# Design review: a minibinder against an exonuclease domain-containing protein

The target is an exonuclease domain-containing protein from Pseudomonadota, possibly a single domain of it: MMVMSNNITGSATPRSDLLVWIDLEMTGLDPNKERIIEVATLITDADLNVVAEGPVIAVKQPDSLLAQMDDWNQKTHGESGLVARVKASQVETAEAEQQTLAFLQQYAVAGSSPMCGNSIHQDRRFLEREMPALLNFSTTAISMFPP

The starting design is a 94-residue minibinder: NKRPVGFMIEIPLNGIDLTAYFEFSKDSVIIKVTIDTKNGIRDFEATLENPTLSDIKDAVKDFIRDVLPPKDADDMTKEINKQIKIVYGMAQKQ

The predicted pose of the binder on its target:
Amino acid sequence: MMVMSNNITGSATPRSDLLVWIDLEMTGLDPNKERIIEVATLITDADLNVVAEGPVIAVKQPDSLLAQMDDWNQKTHGESGLVARVKASQVETAEAEQQTLAFLQQYAVAGSSPMCGNSIHQDRRFLEREMPALLNFSTTAISMFPP
Amino acid sequence: NKRPVGFMIEIPLNGIDLTAYFEFSKDSVIIKVTIDTKNGIRDFEATLENPTLSDIKDAVKDFIRDVLPPKDADDMTKEINKQIKIVYGMAQKQ
């Protein structure tokens, strides 16, 4: 096949002008006690055009930890199907971090893209404890706030 | 473009933590900057009427240069200017 209209978005050269969007789900609010159960990533340009959609990873955690979530988290994550996906997952925290980093490294130069999201500062508290390599991929952060 | 949109930028650099908040409204931009060093915390707040991108960058730069030694100020200004351009562009799309 001649490579005439290749729709594979695999640019061989990572870019330094992209935005990294990360969204976490956790078992609760206290990063000393609670754990990450889902990591989702997306890459856009500065105009918010999607460049690449990253993996959405349910992170394996012990059933006992899931059972100890408060009522809101039990209901919210149960109704969304996330609890079932976490129980079925074979991907633990370290592997989830590595899969996410492998995705980001295909597109973005390390240290060049801010980490973006709604109230990302809370997500970054969890990353500091559980996924420090992912945290360190972006040294800056941009939190968006709906007015 | 009727509703304000807010952005918080966090930059840890050279042992210095800069946090900048920008709220873009129809006719104004609120700027709040905190620089946290081992020697203390400094704060800046301003509301700019119908500012250009350069107006916003200059206000933040002036504060950074008032607070930080020249090399740290230059490094931080370069980094925050990149992020200001990003959030300004996002706000213009609202």
């Amino acid at each position: 096949m001649m490579v005439m209209s290749n729709n594979i978005t695999g640019s061989a050269t990572p870019r330094s002008d992209l935005l990294v969007w990360i969204d976490l789900e956790m078992t609760g609010l206290d990063p000393n006690k609670e754990r990450i159960i889902e990591v989702a990533t997306l890459i856009t340009d500065a105009d918010l055009n999607v460049v690449a959609e990253g993996p959405v990873i349910a992170v394996k955690q012990p059933d006992s930890l899931l059972a100890q979530m408060d009522d809101w988290n039990q209901k919210t994550h149960g109704e969304s199907g996330l609890v079932a996906r976490v129980k079925a997952s074979q991907v633990e925290t370290a592997e989830a971090e590595q899969q996410t980093l492998a995705f980001l490294q295909q597109y973005a130069v390390a240290g060049s893209s801010p980490m973006c999201g709604n109230s990302i500062h809370q997500d970054r508290r969890f990353l500091e404890r559980e996924m420090p390599a992912l945290l360190n991929f972006s040294t800056t952060a941009i939190s968006m706030f709906p007015p | 473009n009727k509703r304000p949109v807010g952005f918080m930028i966090e930059i840890p650099l050279n042992g210095i933590d800069l946090t900048a908040y920008f709220e873009f409204s129809k006719d104004s931009v609120i700027i709040k900057v905190t620089i946290d060093t081992k020697n203390g915390i400094r704060d800046f707040e301003a509301t700019l009427e119908n500012p250009t991108l350069s107006d916003i960058k200059d206000a933040v730069k002036d504060f950074i240069r008032d607070v930080l030694p020249p090399k740290d100020a230059d490094d931080m200004t370069k980094e925050i200017n990149k992020q200001i351009k990003i959030v300004y562009g996002m706000a213009q799309k609202q």

The site has two parts. Binder strand 1 pairs with a target strand through backbone hydrogen bonds to target A141, S143 and F145. Binder helix 2 lies alongside, touching target L19, T140 and I142 and forming a salt bridge with target D47.

All structures and binding effects here are computed by a predictive model, not measured. Each mutant is built on the running best, initially the starting design, and compared with it. Swaps always refer to binder residues.

## Position 8 and the far end of helix 2

The first mutant is M8F+Q83I. Binder M8 shares a backbone hydrogen bond with target S143 and rests on target F145, while Q83 only grazes target P114, T140 and I142. Predicted affinity is about the same, and the starting design stays. F8 keeps the hydrogen bond but loses the packing, whereas I83 settles against all three of its neighbours. A gain at one position may offset a loss at the other.

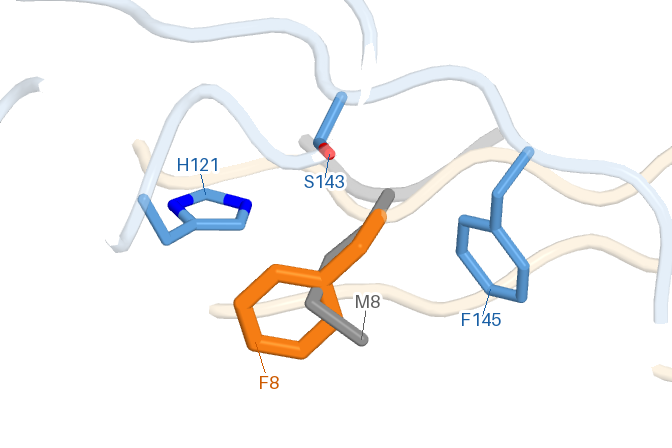
M8F beside target H121, S143 and F145, with the old side chain gray, the new one orange and target residues blue. Each close-up shows one of several predicted models, with close polar atoms joined by dashes; only those that persist from model to model count as bonds in the text.

R3K+P4S+M8E changes two loop residues that brush target P147, along with the methionine on target F145. The predicted effect is neutral, and the swaps are not kept. K3 makes no stable contact, S4 skims target P146 and P147, and E8 retains both of methionine's interactions. Position 8 may accept a charge because its hydrogen bond uses only the backbone.

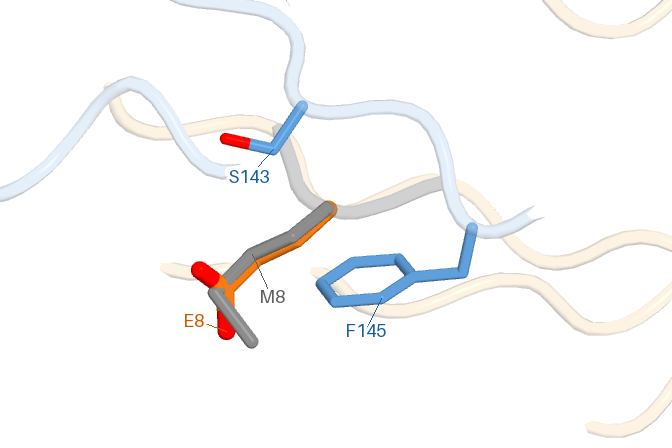
M8E with target S143 and F145.

M8S+I86V+M90Y shortens that same methionine and alters helix 2, where I86 lies against target L19 and I142 and M90 loosely borders target L19, W21, A46, L48 and M144. This mutant scores below the running best. S8 keeps the old contacts, V86 adds target A46, and Y90 meets target L48 and M144, while binder K93 stops packing against target D47. These contacts do not clearly explain the decline.

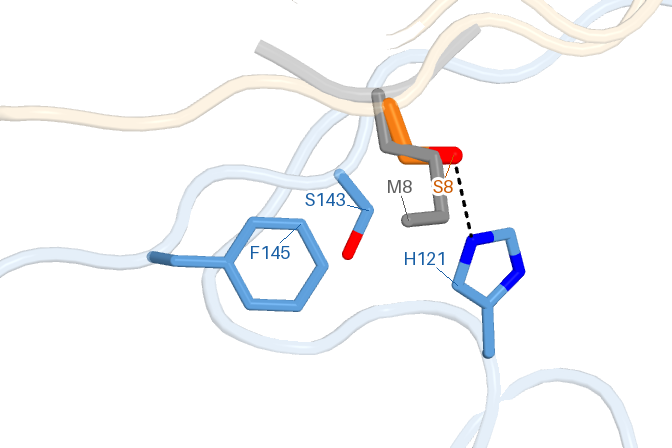
M8S near target H121, S143 and F145.

M8S+M90F repeats the serine beside target F145 and gives the loosely seated M90 a different ring. Predicted affinity is lower. S8 again holds its contacts, and F90 presses against target L19, W21 and L48. Both serine mutants also carry an aromatic residue at 90, so either the small serine or the rigid ring could be responsible.

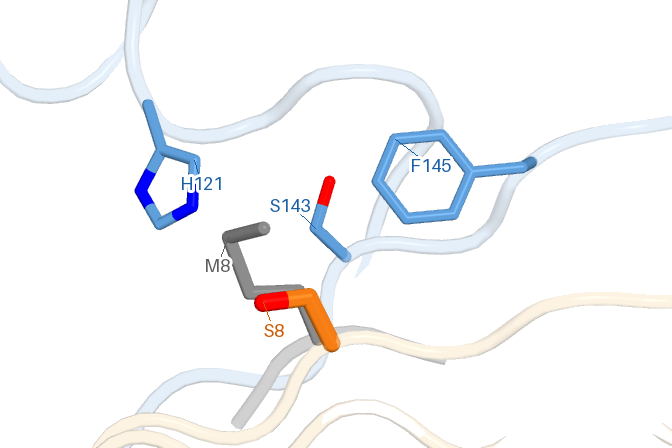
M8S and its target neighbours H121, S143 and F145.

In F7W+K93D, the outgoing phenylalanine rests on target M144 and the outgoing lysine forms the salt bridge with target D47. The result is a poorer predicted binder. W7 still reaches target M144, but D93 puts a negative charge close to target D47. Repulsion is a plausible cause, although the larger ring at 7 may contribute.

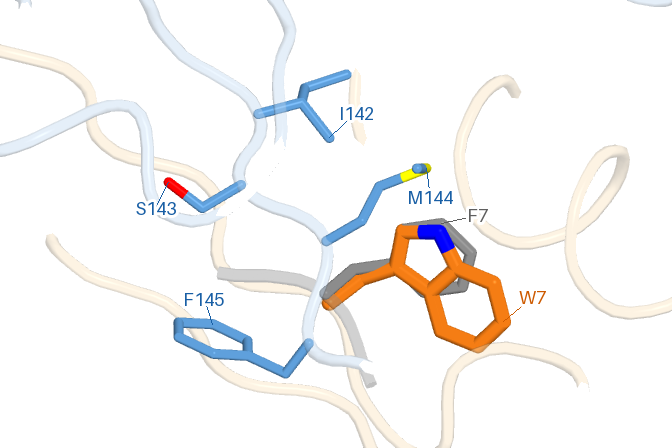
F7W against target I142, S143, M144 and F145.

## Position 10 and the middle of helix 2

M8V+E10L+I86Q replaces the methionine on target F145, the glutamate whose backbone pairs with target A141, and the isoleucine on target L19 and I142. The predicted effect is negative. V8 and L10 preserve the strand pairing and both reach target H121, while Q86 keeps target L19 but loses I142. A polar amide probably suits this hydrophobic patch poorly, though it is not tested alone.

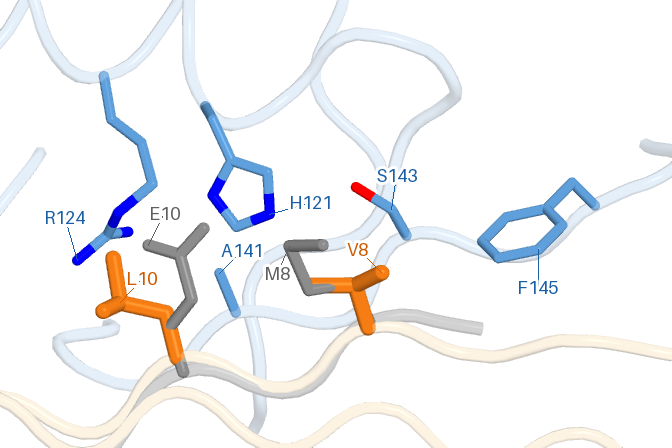
M8V+E10L with target H121, R124, A141, S143 and F145.

E10K+P12L reverses the charge opposite target A141 and removes the proline lying on target T139. It scores below the running best. K10 keeps its backbone hydrogen bond, and L12 trades packing for a backbone bond to target T139. The contacts offer no clear reason; the positive charge or the loss of proline's rigidity might matter.

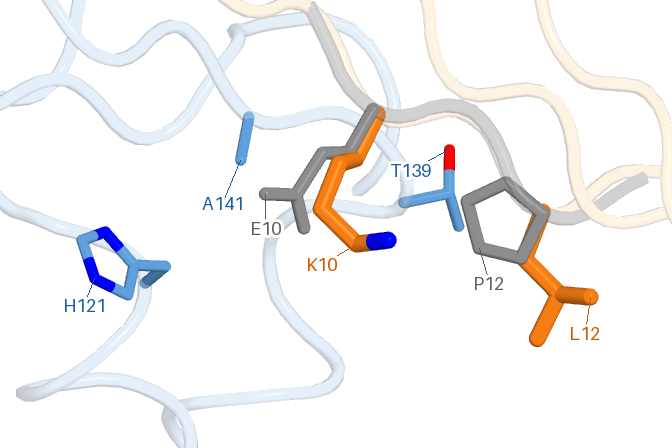
E10K+P12L beside target H121, T139 and A141.

E10R+V87L again changes the partner of target A141, and enlarges a valine that touches target I142. Predicted affinity is far lower. The binder cannot be placed reliably, so there are no new contacts to interpret. Leucine might crowd the helix against the target, or arginine might be unwelcome on the strand.

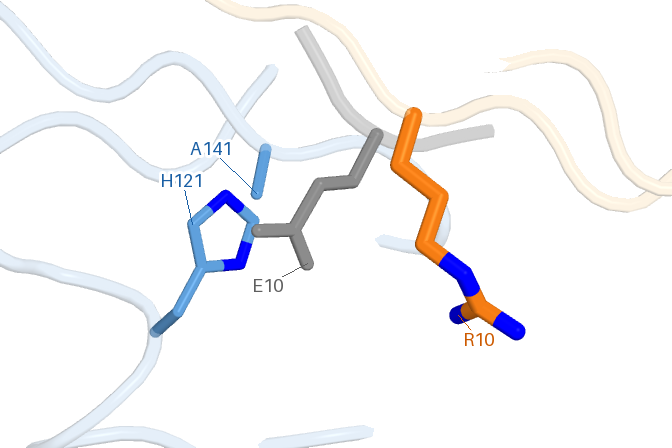
E10R with target H121 and A141.

I86Y+M90R replaces the isoleucine on target L19 and I142 and the methionine near target W21 and L48. This is a much poorer predicted binder, again without a trustworthy bound arrangement. A bulky ring and a charged group may be more than this hydrophobic surface can accommodate, but their effects cannot be separated.

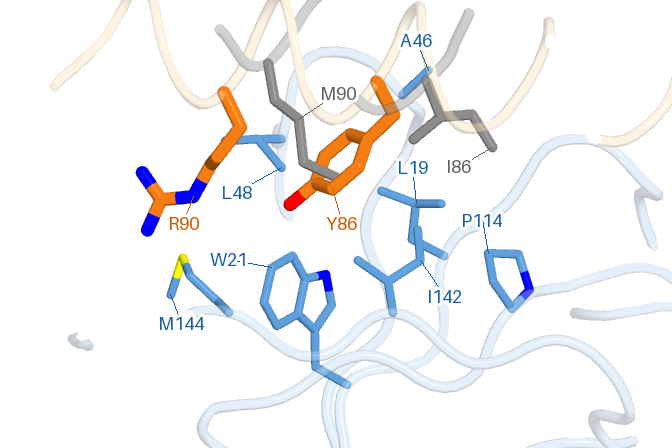
I86Y+M90R with target L19, W21, A46, L48, P114, I142 and M144.

E79L+I86Q alters two helix contacts, one with target T140 and the other with target L19 and I142. Its predicted effect is negative. L79 has no lasting contact, and Q86 only skims target D17, L18, L19, P114 and I142. New hydrogen bonds from binder K82 to the backbone of target S16 and S112 do not make up the difference. Both mutants with Q86 fall behind, suggesting a preference for a nonpolar side chain there.

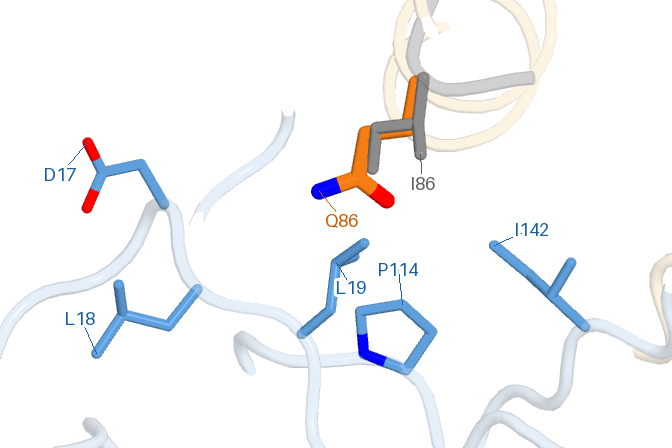
I86Q among target D17, L18, L19, P114 and I142.

## Position 83 and the neighbouring strand

R3K+E49K+Q83Y changes a loop residue that grazes target P147, a strand 4 residue with no stable target contact, and the glutamine lightly touching target P114, T140 and I142. Predicted affinity is far higher, and all three swaps pass into the new running best.

Y83 now packs against those three target residues, K3 rests on target P147, and binder I86 gains target A46, although packing by binder I11, E79 and V87 recedes. The broad tyrosine ring plausibly covers the patch better than glutamine does. Isoleucine reaches the same residues in a mutant with no net gain, so shape may matter beyond contact alone. R3K also appears in a neutral mutant, which points toward Y83, but neither it nor K49 is isolated.

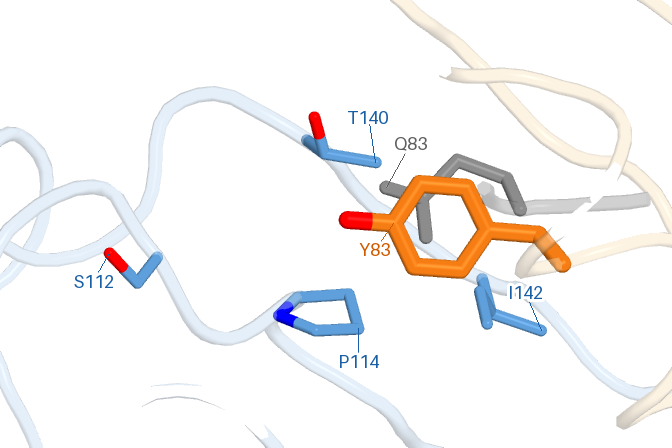
Q83Y with target S112, P114, T140 and I142.

F7P+E10I+Y83Q replaces the ring on target M144, the partner of target A141, and the tyrosine on target P114, T140 and I142. The mutant scores far below the running best. Q83 packs only against target P114, P7 still touches target M144, and I10 adds packing with target H121 and A141. Binder G6 loses its backbone bond to target F145. Proline probably distorts the strand, compounding the removal of the tyrosine.

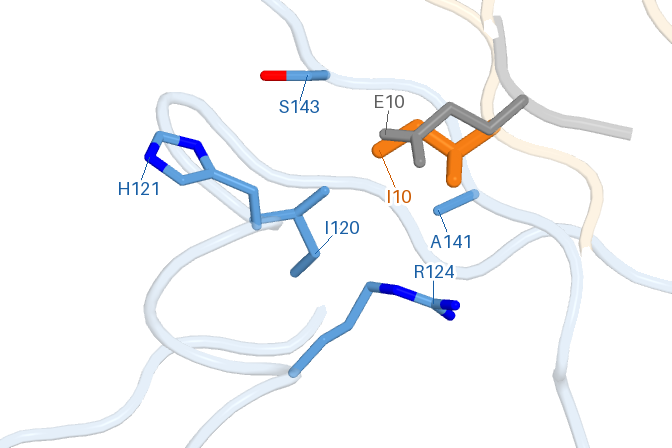
E10I near target I120, H121, R124, A141 and S143.

Next is I9V+E10K+I86L. Binder I9 brushes target A141 and I142, E10 pairs with target A141, and I86 sits on target L19 and A46. The predicted effect is strongly negative. Yet V9 packs against target I142, K10 reaches target H121, and L86 keeps both partners. Binder M90 loses its contact with target W21, while K93 regains its salt bridge. The contacts explain little of so large a drop, though every mutant with a positive charge at 10 fares badly.

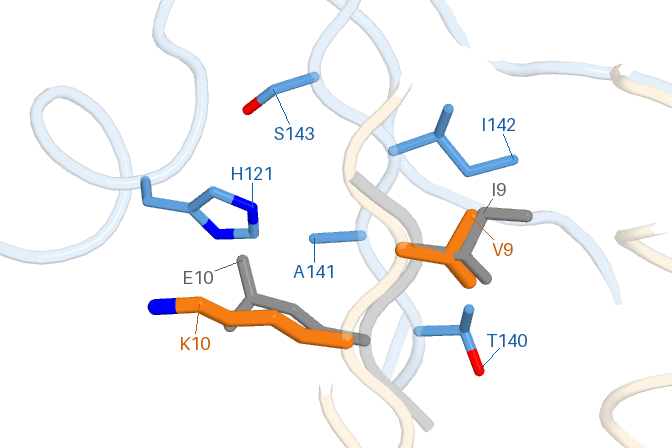
E10K+I9V with target H121, T140, A141, I142 and S143.

I11P+Y83F puts proline where isoleucine grazes target T140, and removes the hydroxyl from the ring on target P114, T140 and I142. Predicted affinity is much lower, and no dependable complex emerges. Proline lacks a backbone NH and fits strands poorly, making it the likelier cause. Whether the tyrosine hydroxyl matters remains open.

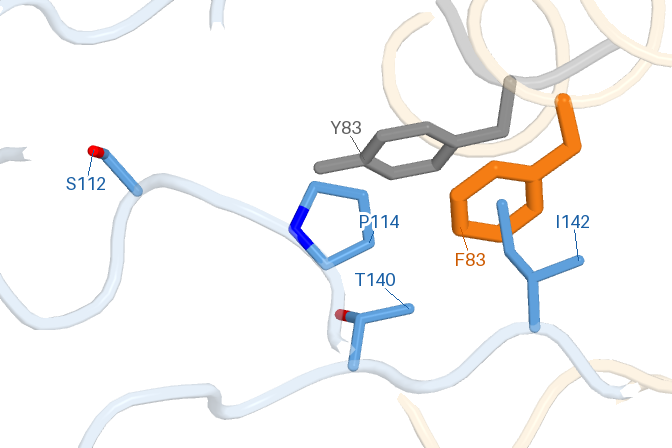
Y83F with target S112, P114, T140 and I142.

E10Q+I11M neutralizes the glutamate paired with target A141 and replaces the isoleucine just touching target T140. It is a better predicted binder and becomes the running best, with both swaps carried forward. Q10 keeps the backbone bond, M11 packs against target T140, and binder M8 adds packing with target S143. Flexible methionine may reach the surface more easily than branched isoleucine, while glutamine sheds a charge and stays polar. Either could supply the gain.

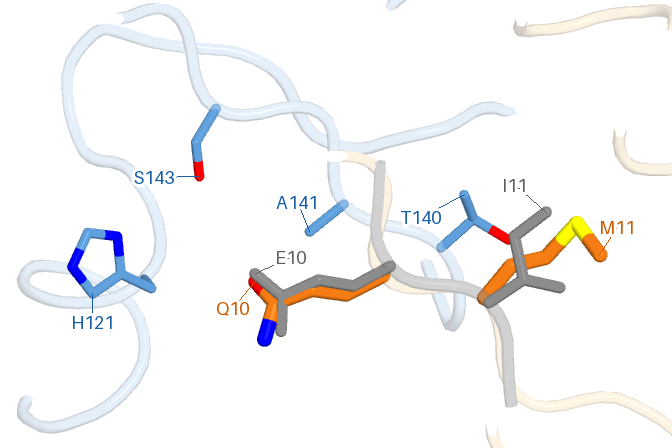
E10Q+I11M beside target H121, T140, A141 and S143.

## Helix 2 and the target loop around D47

M8K+M90K+K93G replaces a methionine on target H121, S143 and F145, another on target W21 and L48, and a lysine now hydrogen-bonded to the backbone of target D47. It scores below the running best. K8 keeps its backbone bond but packs only against target F145, K90 exchanges target W21 for M144, and G93 loses contact. Charge on a hydrophobic patch is a likely cost, and glycine may also loosen the helix end.

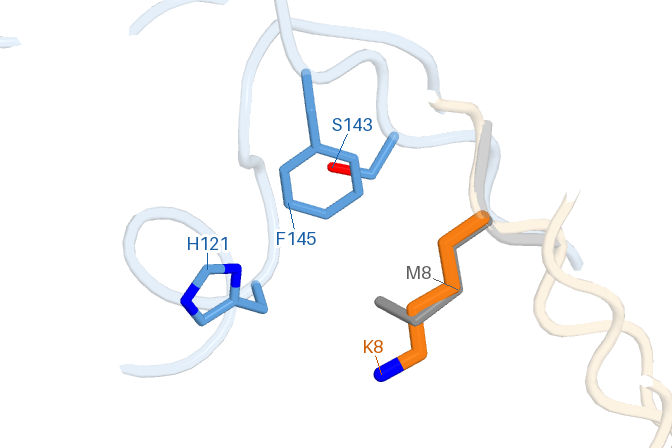
M8K with target H121, S143 and F145.

Y21R+I86V+K93M changes the strand 2 tyrosine resting on target F145, the isoleucine on target L19 and A46, and the lysine bonded to target D47. Predicted affinity is essentially unchanged, so the running best stands. R21 only brushes target F145, V86 retains both partners, and M93 lies against target L48. Valine seems sufficient at 86, and the new packing may compensate for the lost hydrogen bond.

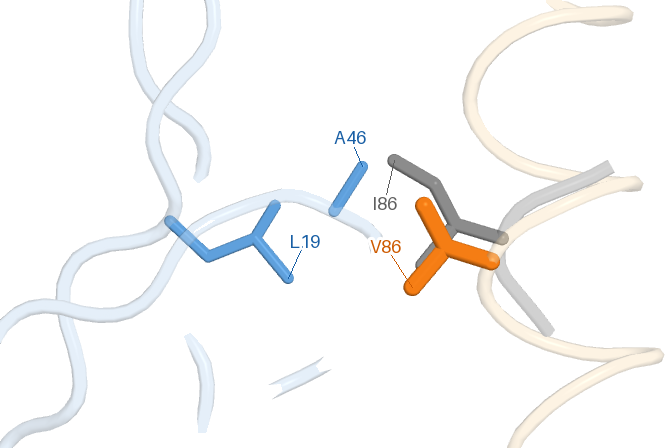
I86V against target L19 and A46.

Y83W+M90Q+K93A enlarges the ring on target P114, T140 and I142, replaces the methionine on target W21 and L48, and trims the lysine at target D47. The predicted effect is negative. W83 loses target T140, Q90 loses target W21, and A93 makes no stable contact. Each swap gives something up, so the cost may be shared.

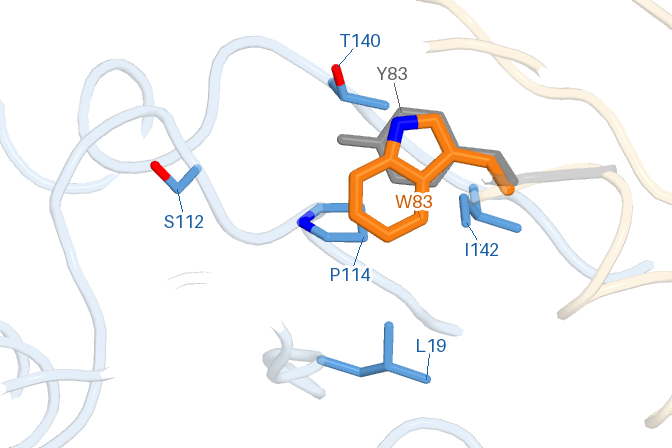
Y83W with target L19, S112, P114, T140 and I142.

## The interface as a whole

The overall best is R3K+E10Q+I11M+E49K+Q83Y, with a confidently modelled interface and far higher predicted affinity than the start: NKKPVGFMIQMPLNGIDLTAYFEFSKDSVIIKVTIDTKNGIRDFEATLKNPTLSDIKDAVKDFIRDVLPPKDADDMTKEINKYIKIVYGMAQKQ

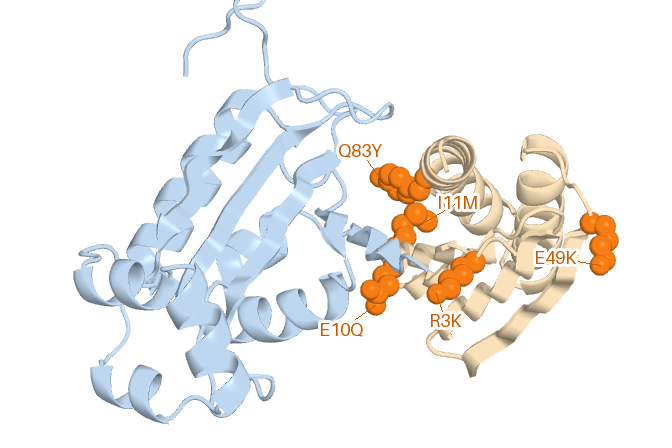
The final complex, with the target pale blue, the binder pale orange and side chains that differ from the start as orange spheres.

The predictions favor a binder strand whose positions 6, 8 and 10 pair with the backbone of target F145, S143 and A141. Around these bonds, binder F7 covers target M144, M8 and Y21 meet target F145, M11 and P12 rest on target T140 and T139, and K3 and V5 reach target P147. Position 8 tolerates some variety, while position 10 does best as glutamine, alongside methionine at 11.

On helix 2, they favor tyrosine at 83 over target P114, T140 and I142, isoleucine or valine at 86 against target L19 and A46, and methionine at 90 against target W21 and L48. Position 93 appears to suit a long side chain, either lysine or methionine.

Because every mutant combines swaps, the cautions are inferences. The predictions argue against proline at 7 or 11, positive charge at 10, glutamine or a large ring at 86, aromatic or polar replacements at 90, and an acidic residue facing target D47.